The site on this Citrobacter HTH luxR-type domain-containing protein posed a mixed chemical problem: aromatic and small nonpolar side chains lay beside charges of both signs, and a binder had to cover the greasy surface without stranding a charge away from water. All the structures and effects described here are computed predictions, plausible but untested by experiment.

Target: MSKAIFFGDNYYTWLGMKNILRGTSIFYGIQYYATDLPPSSLPAVQNNDYLIIHPVQADILKYASIIRRLSSRSSLRLFVLTDAETFAVFQAICGMQMHFLDHTLSLDALHRRVTHLISNKNTSRPLDNAISVNEFNVMMMYSRGWSLTSIATIAHKSEKTIGTYKSNIAKKLGYRNTHLKYRLFHYR

Starting nanobody, numbered sequentially rather than by an antibody scheme: QVQLVESGGGLVQPGGSLRLSCVASGFSSEKYASIYSGWFRQAPGKEREGLSRIYSGGGGYTSYSDSVKGRFTISRDNAKNTVYLQMNSLKPEDTAVYYCARRVLDLDDDRPKYYWGQGTQVTVSS

Backbone model:
Amino acid sequence: MSKAIFFGDNYYTWLGMKNILRGTSIFYGIQYYATDLPPSSLPAVQNNDYLIIHPVQADILKYASIIRRLSSRSSLRLFVLTDAETFAVFQAICGMQMHFLDHTLSLDALHRRVTHLISNKNTSRPLDNAISVNEFNVMMMYSRGWSLTSIATIAHKSEKTIGTYKSNIAKKLGYRNTHLKYRLFHYR
Amino acid sequence: QVQLVESGGGLVQPGGSLRLSCVASGFSSEKYASIYSGWFRQAPGKEREGLSRIYSGGGGYTSYSDSVKGRFTISRDNAKNTVYLQMNSLKPEDTAVYYCARRVLDLDDDRPKYYWGQGTQVTVSS
């Protein structure tokens, strides 16, 4: 008995997704959640539940934190409505196989894509060479503007080790180390 | 079958200019979503170095490595499915094999993948 959850912070995107889902098995049961909820208010999930996410690039780490938490004990079916660049980054940060829903497609094309993906019943699996828990924590601290020295102190690691984490993160995301902060957090 | 073909390499004197081209074929929109195109180079005995990228979305955002910023310019012509690298103020240390690359999302498995051209030699020598 699988349920469906939509995570996003744009209500009109949610309404569009509901319309896309008309006639699918998950339409009547799908629930909408904004991402500003405290951890205790996040929905309970079970194996084979559907999670449809619309991440915006400026908040990509906020969405990833939620997904990493929900996926830690349950095998979910993860669909991501976004552009190709944001999808590639988000999938790598979450460390889970996900399914791409290209937000530029027509409603009919998105409906056909979603219907196909639902019929496949495969749950998302962990990716090889995924962002580790330690690497993710370093990303979170780095995104808040912390220096390597401060991150090293809090993580109980050397600055050399934190520098290595930054380089590995950039490689896994397909960014240059010098552009990691800019690309992830849309500082322009 | 996807293919990237570079051209425009050759021998040039220091301070000279070259324009590299990369023609892409076989990237069906039903099978691939483009993320970016880019230029890389590899000198003998060195690791492959990323030089520049041009992204498919976001109005064509570009980025450059520090070693080439201000001297090299990436551009594209979508009608010709071609990406360019204009190289000015060339130095002997720019001597390398230059590779075009495209990063795509493979729509069959939703995984990002790289495709590479065969490379074109650039030699900067007096």

In the starting model, the binder's CDR3 lay across target F87, H99 and F100 and reached target R113. CDR1 rested on the helical target residues A84 and E85, while CDR2 spanned target E85, Y182 and R183. Each mutant was built on the incumbent, the best design so far, and judged against it.

## Mutant 1: Y36S+L105W

Binder Y36 in CDR1 grazed target G174, and L105 in CDR3 sat against target F87 and F100. With Y36S+L105W, the complex was likely far looser than with the incumbent, and the edits were dropped. No reliable pose emerged. An indole may have been too bulky beside the phenylalanines, though losing the tyrosine ring could also have mattered.

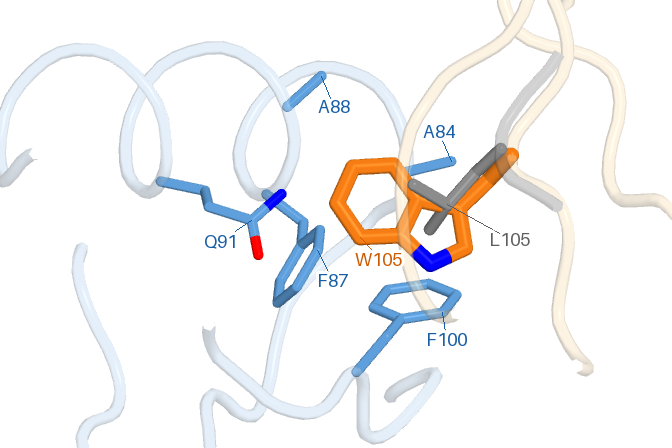
L105W laid onto the earlier pose near target F87 and F100, with the old side chain gray, the new one orange and target residues blue. Only one of the repeated predictions is pictured each time, with dashes for its possible hydrogen bonds; the text follows the consensus of the predictions, so the two can differ.

## Mutant 2: A33Y+R103I

Binder A33 in CDR1 lightly touched target A84 and F100, as R103 in CDR3 did target L173 and G174. A33Y+R103I likely made a much looser binder, so the incumbent stayed. The mutant could not be placed with confidence, leaving crowding by tyrosine and loss of the arginine as guesses.

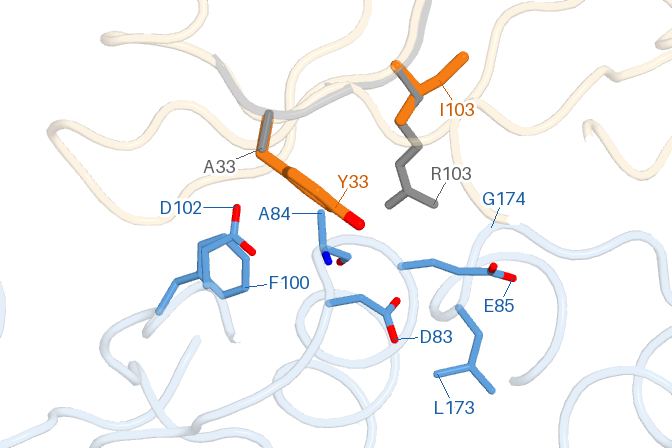
A33Y+R103I laid onto the earlier pose, with target A84, F100, L173 and G174.

## Mutant 3: D109T

Binder D109 in CDR3 only brushed target Q97. D109T was predicted to spare affinity, and was not kept. Threonine made the same glancing contact, suggesting that this carboxylate contributed little.

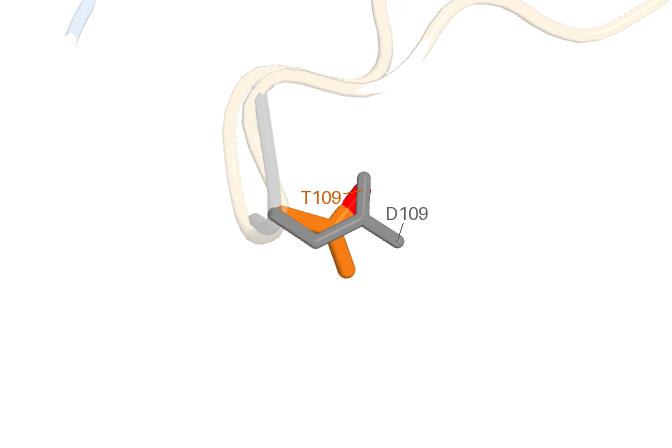
D109T, with no target residue near enough to draw.

## Mutant 4: S28T+G57S+D109T+K113Y

Binder S28 in CDR1, G57 in CDR2 and K113 in CDR3 had no lasting target contact, while D109 skimmed target Q97. The computed effect of the edits was to weaken binding, and the set was discarded. Binder S57 now grazed target D83 and E85, binder Y55 leaned on target R183, and the other edited positions gained nothing. These contacts did not explain the loss.

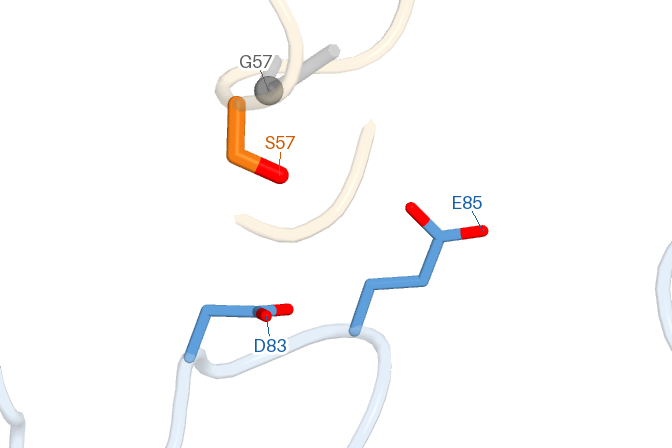
G57S beside target D83 and E85.

## Mutant 5: S28T+Y61R

Binder S28 had no steady partner, whereas Y61 in CDR2 lay against target Y182 and R183. The complex bearing S28T+Y61R was likely far tighter, and this mutant became the incumbent.

Binder R61 formed a salt bridge with target E85 and rested against target Y187, while binder Y55 gained a hydrogen bond to target R183. Binder R61 and R53 both sat near the like charge of that arginine, apparently a tolerable cost. Since T28 still made no steady contact, pairing the glutamate was the more plausible explanation, although neither edit was tried alone.

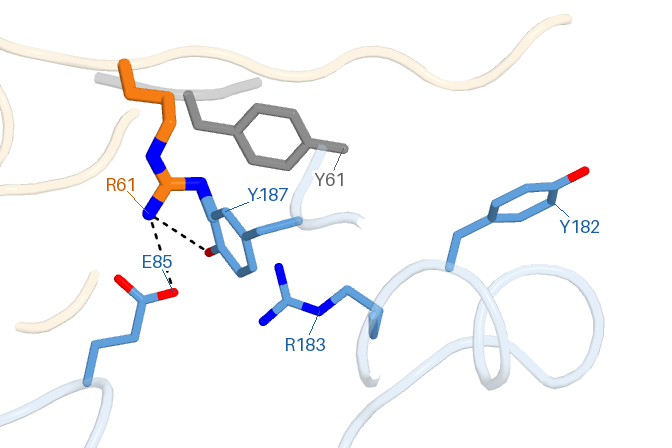
Y61R among target E85, Y182, R183 and Y187.

## Mutant 6: Y55W+D110Q

Binder Y55 in CDR2 contacted target E85 and hydrogen-bonded to target R183. Binder D110 in CDR3 nestled against target F87, H99 and F100, bonded through its backbone to target Q91, accepted a hydrogen bond from the F100 backbone and formed a salt bridge with target R113. Y55W+D110Q likely made the binder far looser and was rejected.

W55 hydrogen-bonded to target E85 instead of R183. Q110 kept the bonds to target Q91 and F100 but lost the salt bridge and some packing. A neutral amide cannot balance arginine's charge, which probably hurt, though the tryptophan may have shared the blame.

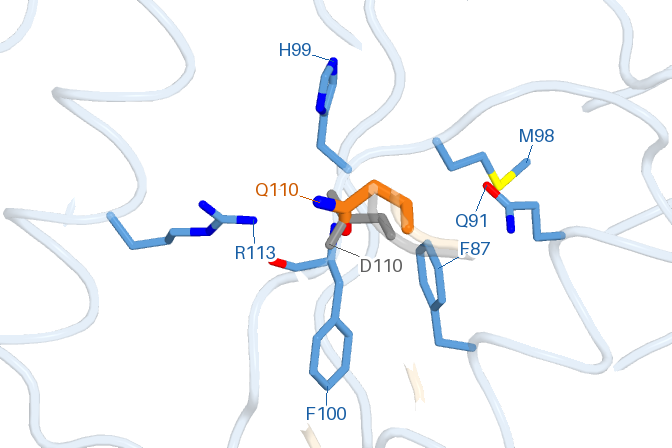
D110Q with target F87, Q91, H99, F100 and R113.

## Mutant 7: D109T

In this incumbent, binder D109 still made only passing contact with target Q97. D109T was again predicted to spare affinity and was left behind. Threonine grazed the same glutamine. Binder Y55 lost its hydrogen bond to target R183, and binder R53 no longer sat near that charge, changes that were perhaps minor or offsetting.

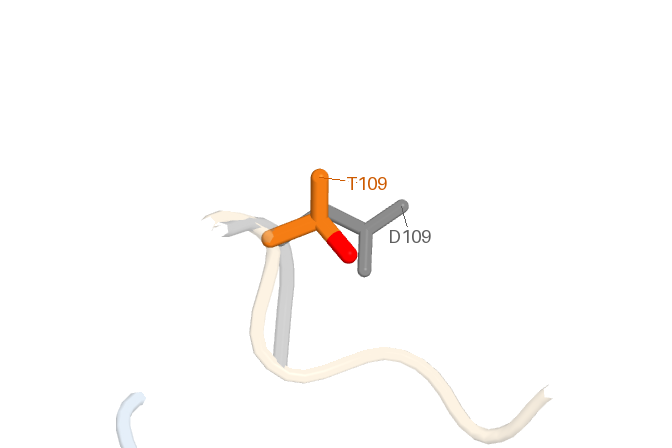
D109T, with no target residue within drawing range.

## Mutant 8: T28S+D110E

Binder T28 lacked a target partner, while D110 held the polar network around target F100 and R113. The modelled effect of T28S+D110E was to leave binding about as it was, so the incumbent stood. S28 made no steady contact. E110 preserved the salt bridge and backbone bonds, and exchanged packing against target F100 for a hydrogen bond to target H99. The site seemed to have room for a longer acid.

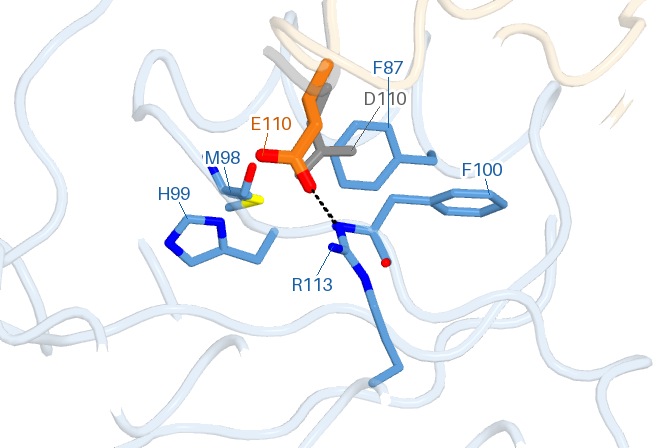
D110E with target F87, H99, F100 and R113.

## Mutant 9: R61N+D110Q

Binder R61 was paired with target E85, and binder D110 with target R113. With R61N+D110Q the complex was likely much looser, and neither edit survived. N61 lost steady contact with the target, Q110 retained hydrogen bonds without the ion pair, and binder Y55 let go of target R183. Removing the complementary charges was the probable cause, but their shares could not be separated.

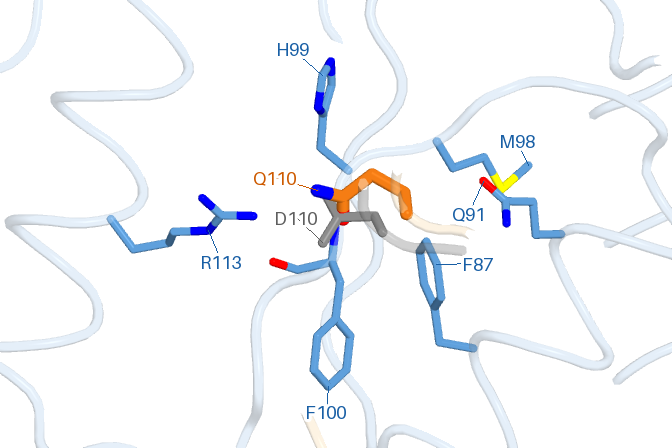
D110Q amid target Q91, H99, F100 and R113.

## Mutant 10: Y55I+L105Y

Binder Y55 engaged target E85 and R183, and binder L105 covered target A84, F87 and F100. Y55I+L105Y likely produced a far looser binder and was set aside. The model gave no trustworthy arrangement. As in mutant 1, an aromatic at binder position 105 may have overfilled the patch, but isoleucine also removed the ring and hydroxyl at 55.

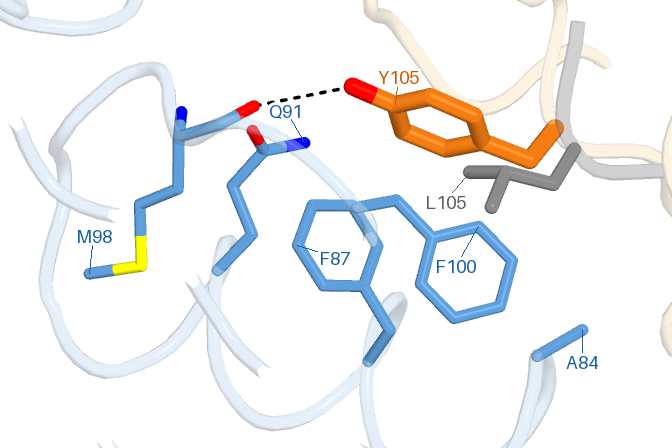
L105Y near target A84, F87 and F100.

## Mutant 11: Y36W

Binder Y36 in CDR1 had no persistent target contact in the incumbent. Y36W was expected to leave affinity essentially intact, and the incumbent was retained. Tryptophan found no partner either, which probably explained the tolerance, although binder R53 was no longer close to target R183.

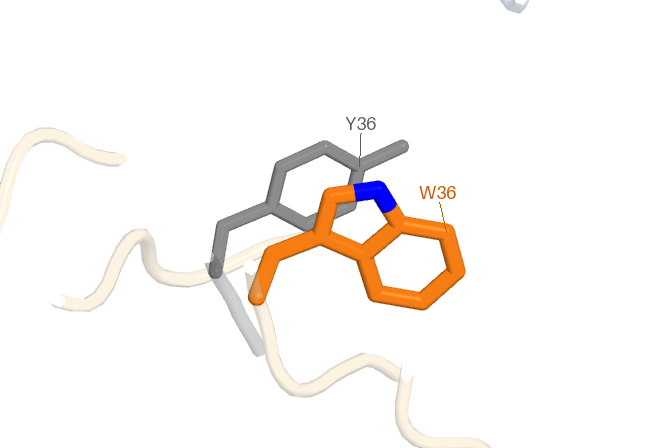
Y36W, with no target residue close enough to show.

## Mutant 12: S34D+L107N

Binder S34 in CDR1 just reached target A84, and L107 in CDR3 lay against target F100. The predicted effect of S34D+L107N was to weaken binding greatly, and the pair was dropped. There was no dependable pose to inspect. Asparagine would be a poor cover for a phenyl ring, and the new aspartate might have been repelled by target E85.

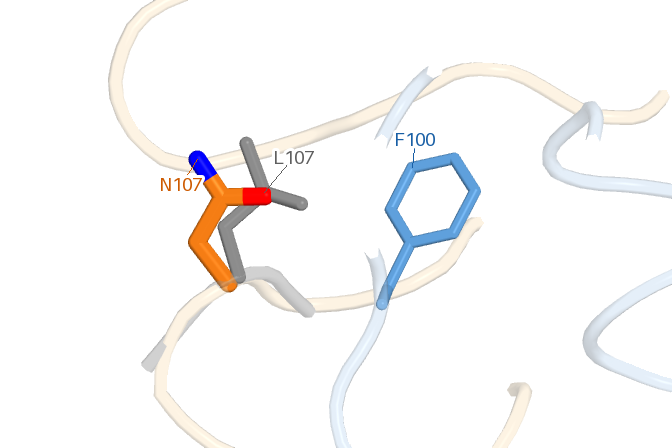
L107N laid onto the earlier pose beside target F100.

## Mutant 13: Y36W+G57S+L105V+Y114T

Of binder Y36, G57, L105 and Y114, the last in CDR3, only L105 steadily touched the target, at A84, F87 and F100. The complex with all four edits was likely tighter, and this mutant became the incumbent.

V105 covered the same patch with less bulk, S57 brushed target E85, and W36 and T114 had no steady partners. Binder L107 gained a backbone hydrogen bond to target R113, while target R183 lost both its bond to binder Y55 and its proximity to binder R53. Valine may have let CDR3 settle more closely, but the gain belonged to the set.

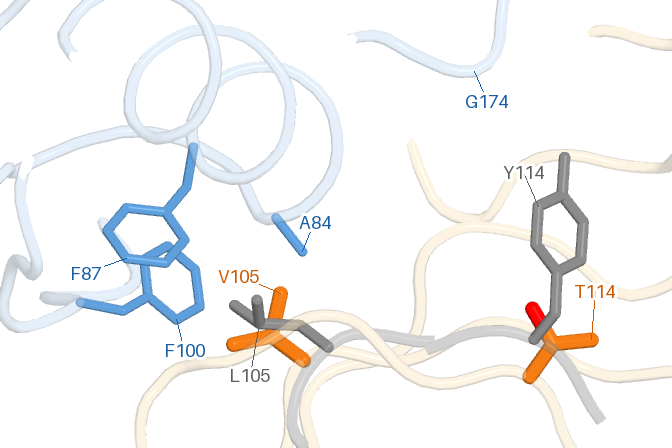
L105V+Y114T with target A84, F87, F100 and G174.

## Mutant 14: I35V

Binder I35 in CDR1 pressed against target A84 and E85. I35V was predicted to compromise affinity, so isoleucine stayed. Valine touched the same residues, and binder S57 even gained a hydrogen bond to target E85. The missing methylene presumably left a less complete fit against the helix.

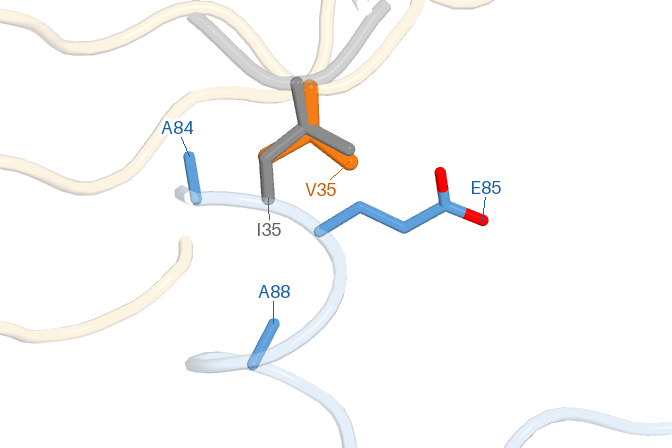
I35V against target A84, E85 and A88.

## Mutant 15: I35Y+V105W

Binder I35 sat on target A84 and E85, and binder V105 on target A84, F87 and F100. I35Y+V105W likely made the binder much looser and was not adopted. No binding mode could be assigned confidently. Because both positions converged on the same alanine, large rings there may have held the surfaces apart.

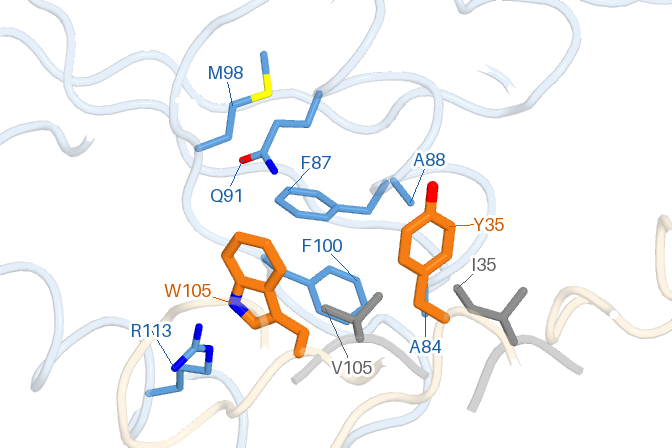
I35Y+V105W around target A84, F87, A88 and F100.

## Mutant 16: S29F+R61Y+V105L+D109T

Binder S29 in CDR1 had no stable contact, R61 paired with target E85, V105 covered the target's phenylalanine patch, and D109 grazed target Q97. The computed effect of these edits was to weaken binding sharply, and the incumbent held. The pose was uncertain. Losing the salt bridge was a reasonable suspect, but the starting design had docked with Y61 and L105, so F29 or the combination may also have mattered.

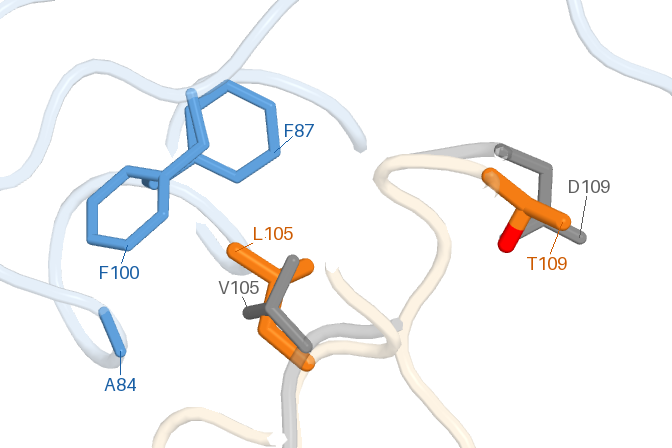
V105L+D109T with target A84, F87 and F100.

## Mutant 17: I35R+R61Y

Binder I35 and R61 both met target E85, one by packing and the other by charge. The complex bearing I35R+R61Y was likely far looser, and the edits were discarded. The model settled on no convincing pose. Arginine at 35 apparently could not stand in for arginine at 61, perhaps because a long, charged side chain fitted badly in isoleucine's place.

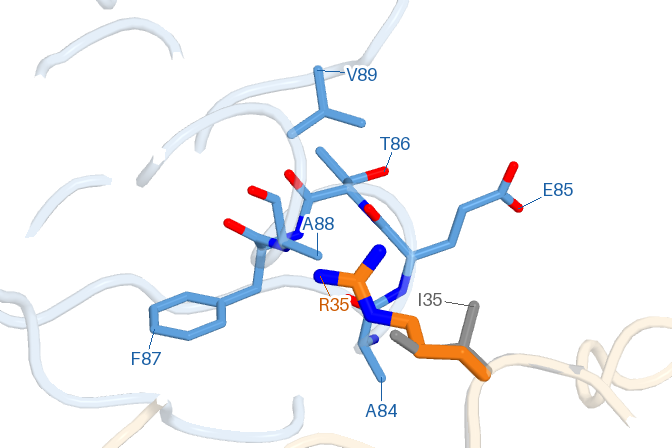
I35R laid onto the earlier pose near target A84, E85 and A88.

## Mutant 18: D110E

Binder D110 lay against target F87, H99 and F100, with hydrogen bonds to target Q91, H99 and the F100 backbone and a salt bridge to target R113. D110E likely made a tighter binder, which became the incumbent.

E110 kept all those polar links and the packing against target H99, but no longer lay against F87 or F100. Its extra reach may have improved the geometry, though the contacts alone did not show why. The same edit had brought no gain in mutant 8, so either the accompanying T28S had masked a benefit or the later edits had created one.

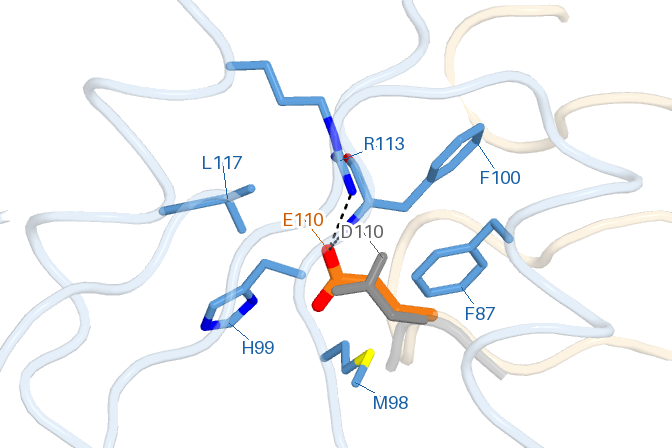
D110E among target F87, H99, F100, R113 and L117.

## The resulting design

Mutant 18 was the best overall. It carried S28T+Y36W+G57S+Y61R+L105V+D110E+Y114T and was predicted to bind far better than the starting nanobody, through a confidently modelled interface.

Final sequence: QVQLVESGGGLVQPGGSLRLSCVASGFTSEKYASIWSGWFRQAPGKEREGLSRIYSSGGGRTSYSDSVKGRFTISRDNAKNTVYLQMNSLKPEDTAVYYCARRVVDLDDERPKTYWGQGTQVTVSS

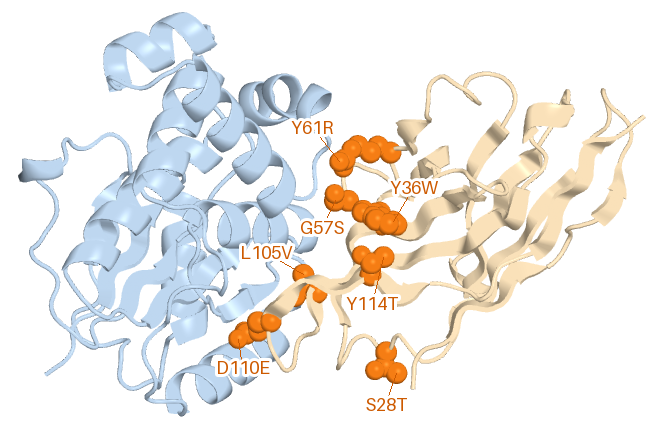
The whole final complex, with the target pale blue, the binder pale orange and the side chains that differ from the start as orange spheres.

## What the predictions favored

The predictions favored an aliphatic center flanked by complementary charges. On one side, arginine at binder 61 paired with target E85, supported by packing from binder Y55 and a hydrogen bond from binder S57. On the other, an acid at binder 110, preferably glutamate in the final background, engaged target R113, H99 and the F100 backbone.

Between them, target A84, F87 and F100 were covered by modest nonpolar binder side chains: alanine at 33, isoleucine rather than valine at 35, valine or leucine at 105, and leucine at 107. Binder R111 extended the interface to target Q91 and L127, and binder P112 rested on target A88. Tryptophan at binder 36 and threonine at 109 each made little difference alone.

The changes to avoid, mostly inferred from combined edits, were large rings at binder 33, 35 or 105, polar or charged replacements at 35 or 107, and loss of the charge at 61 or 110.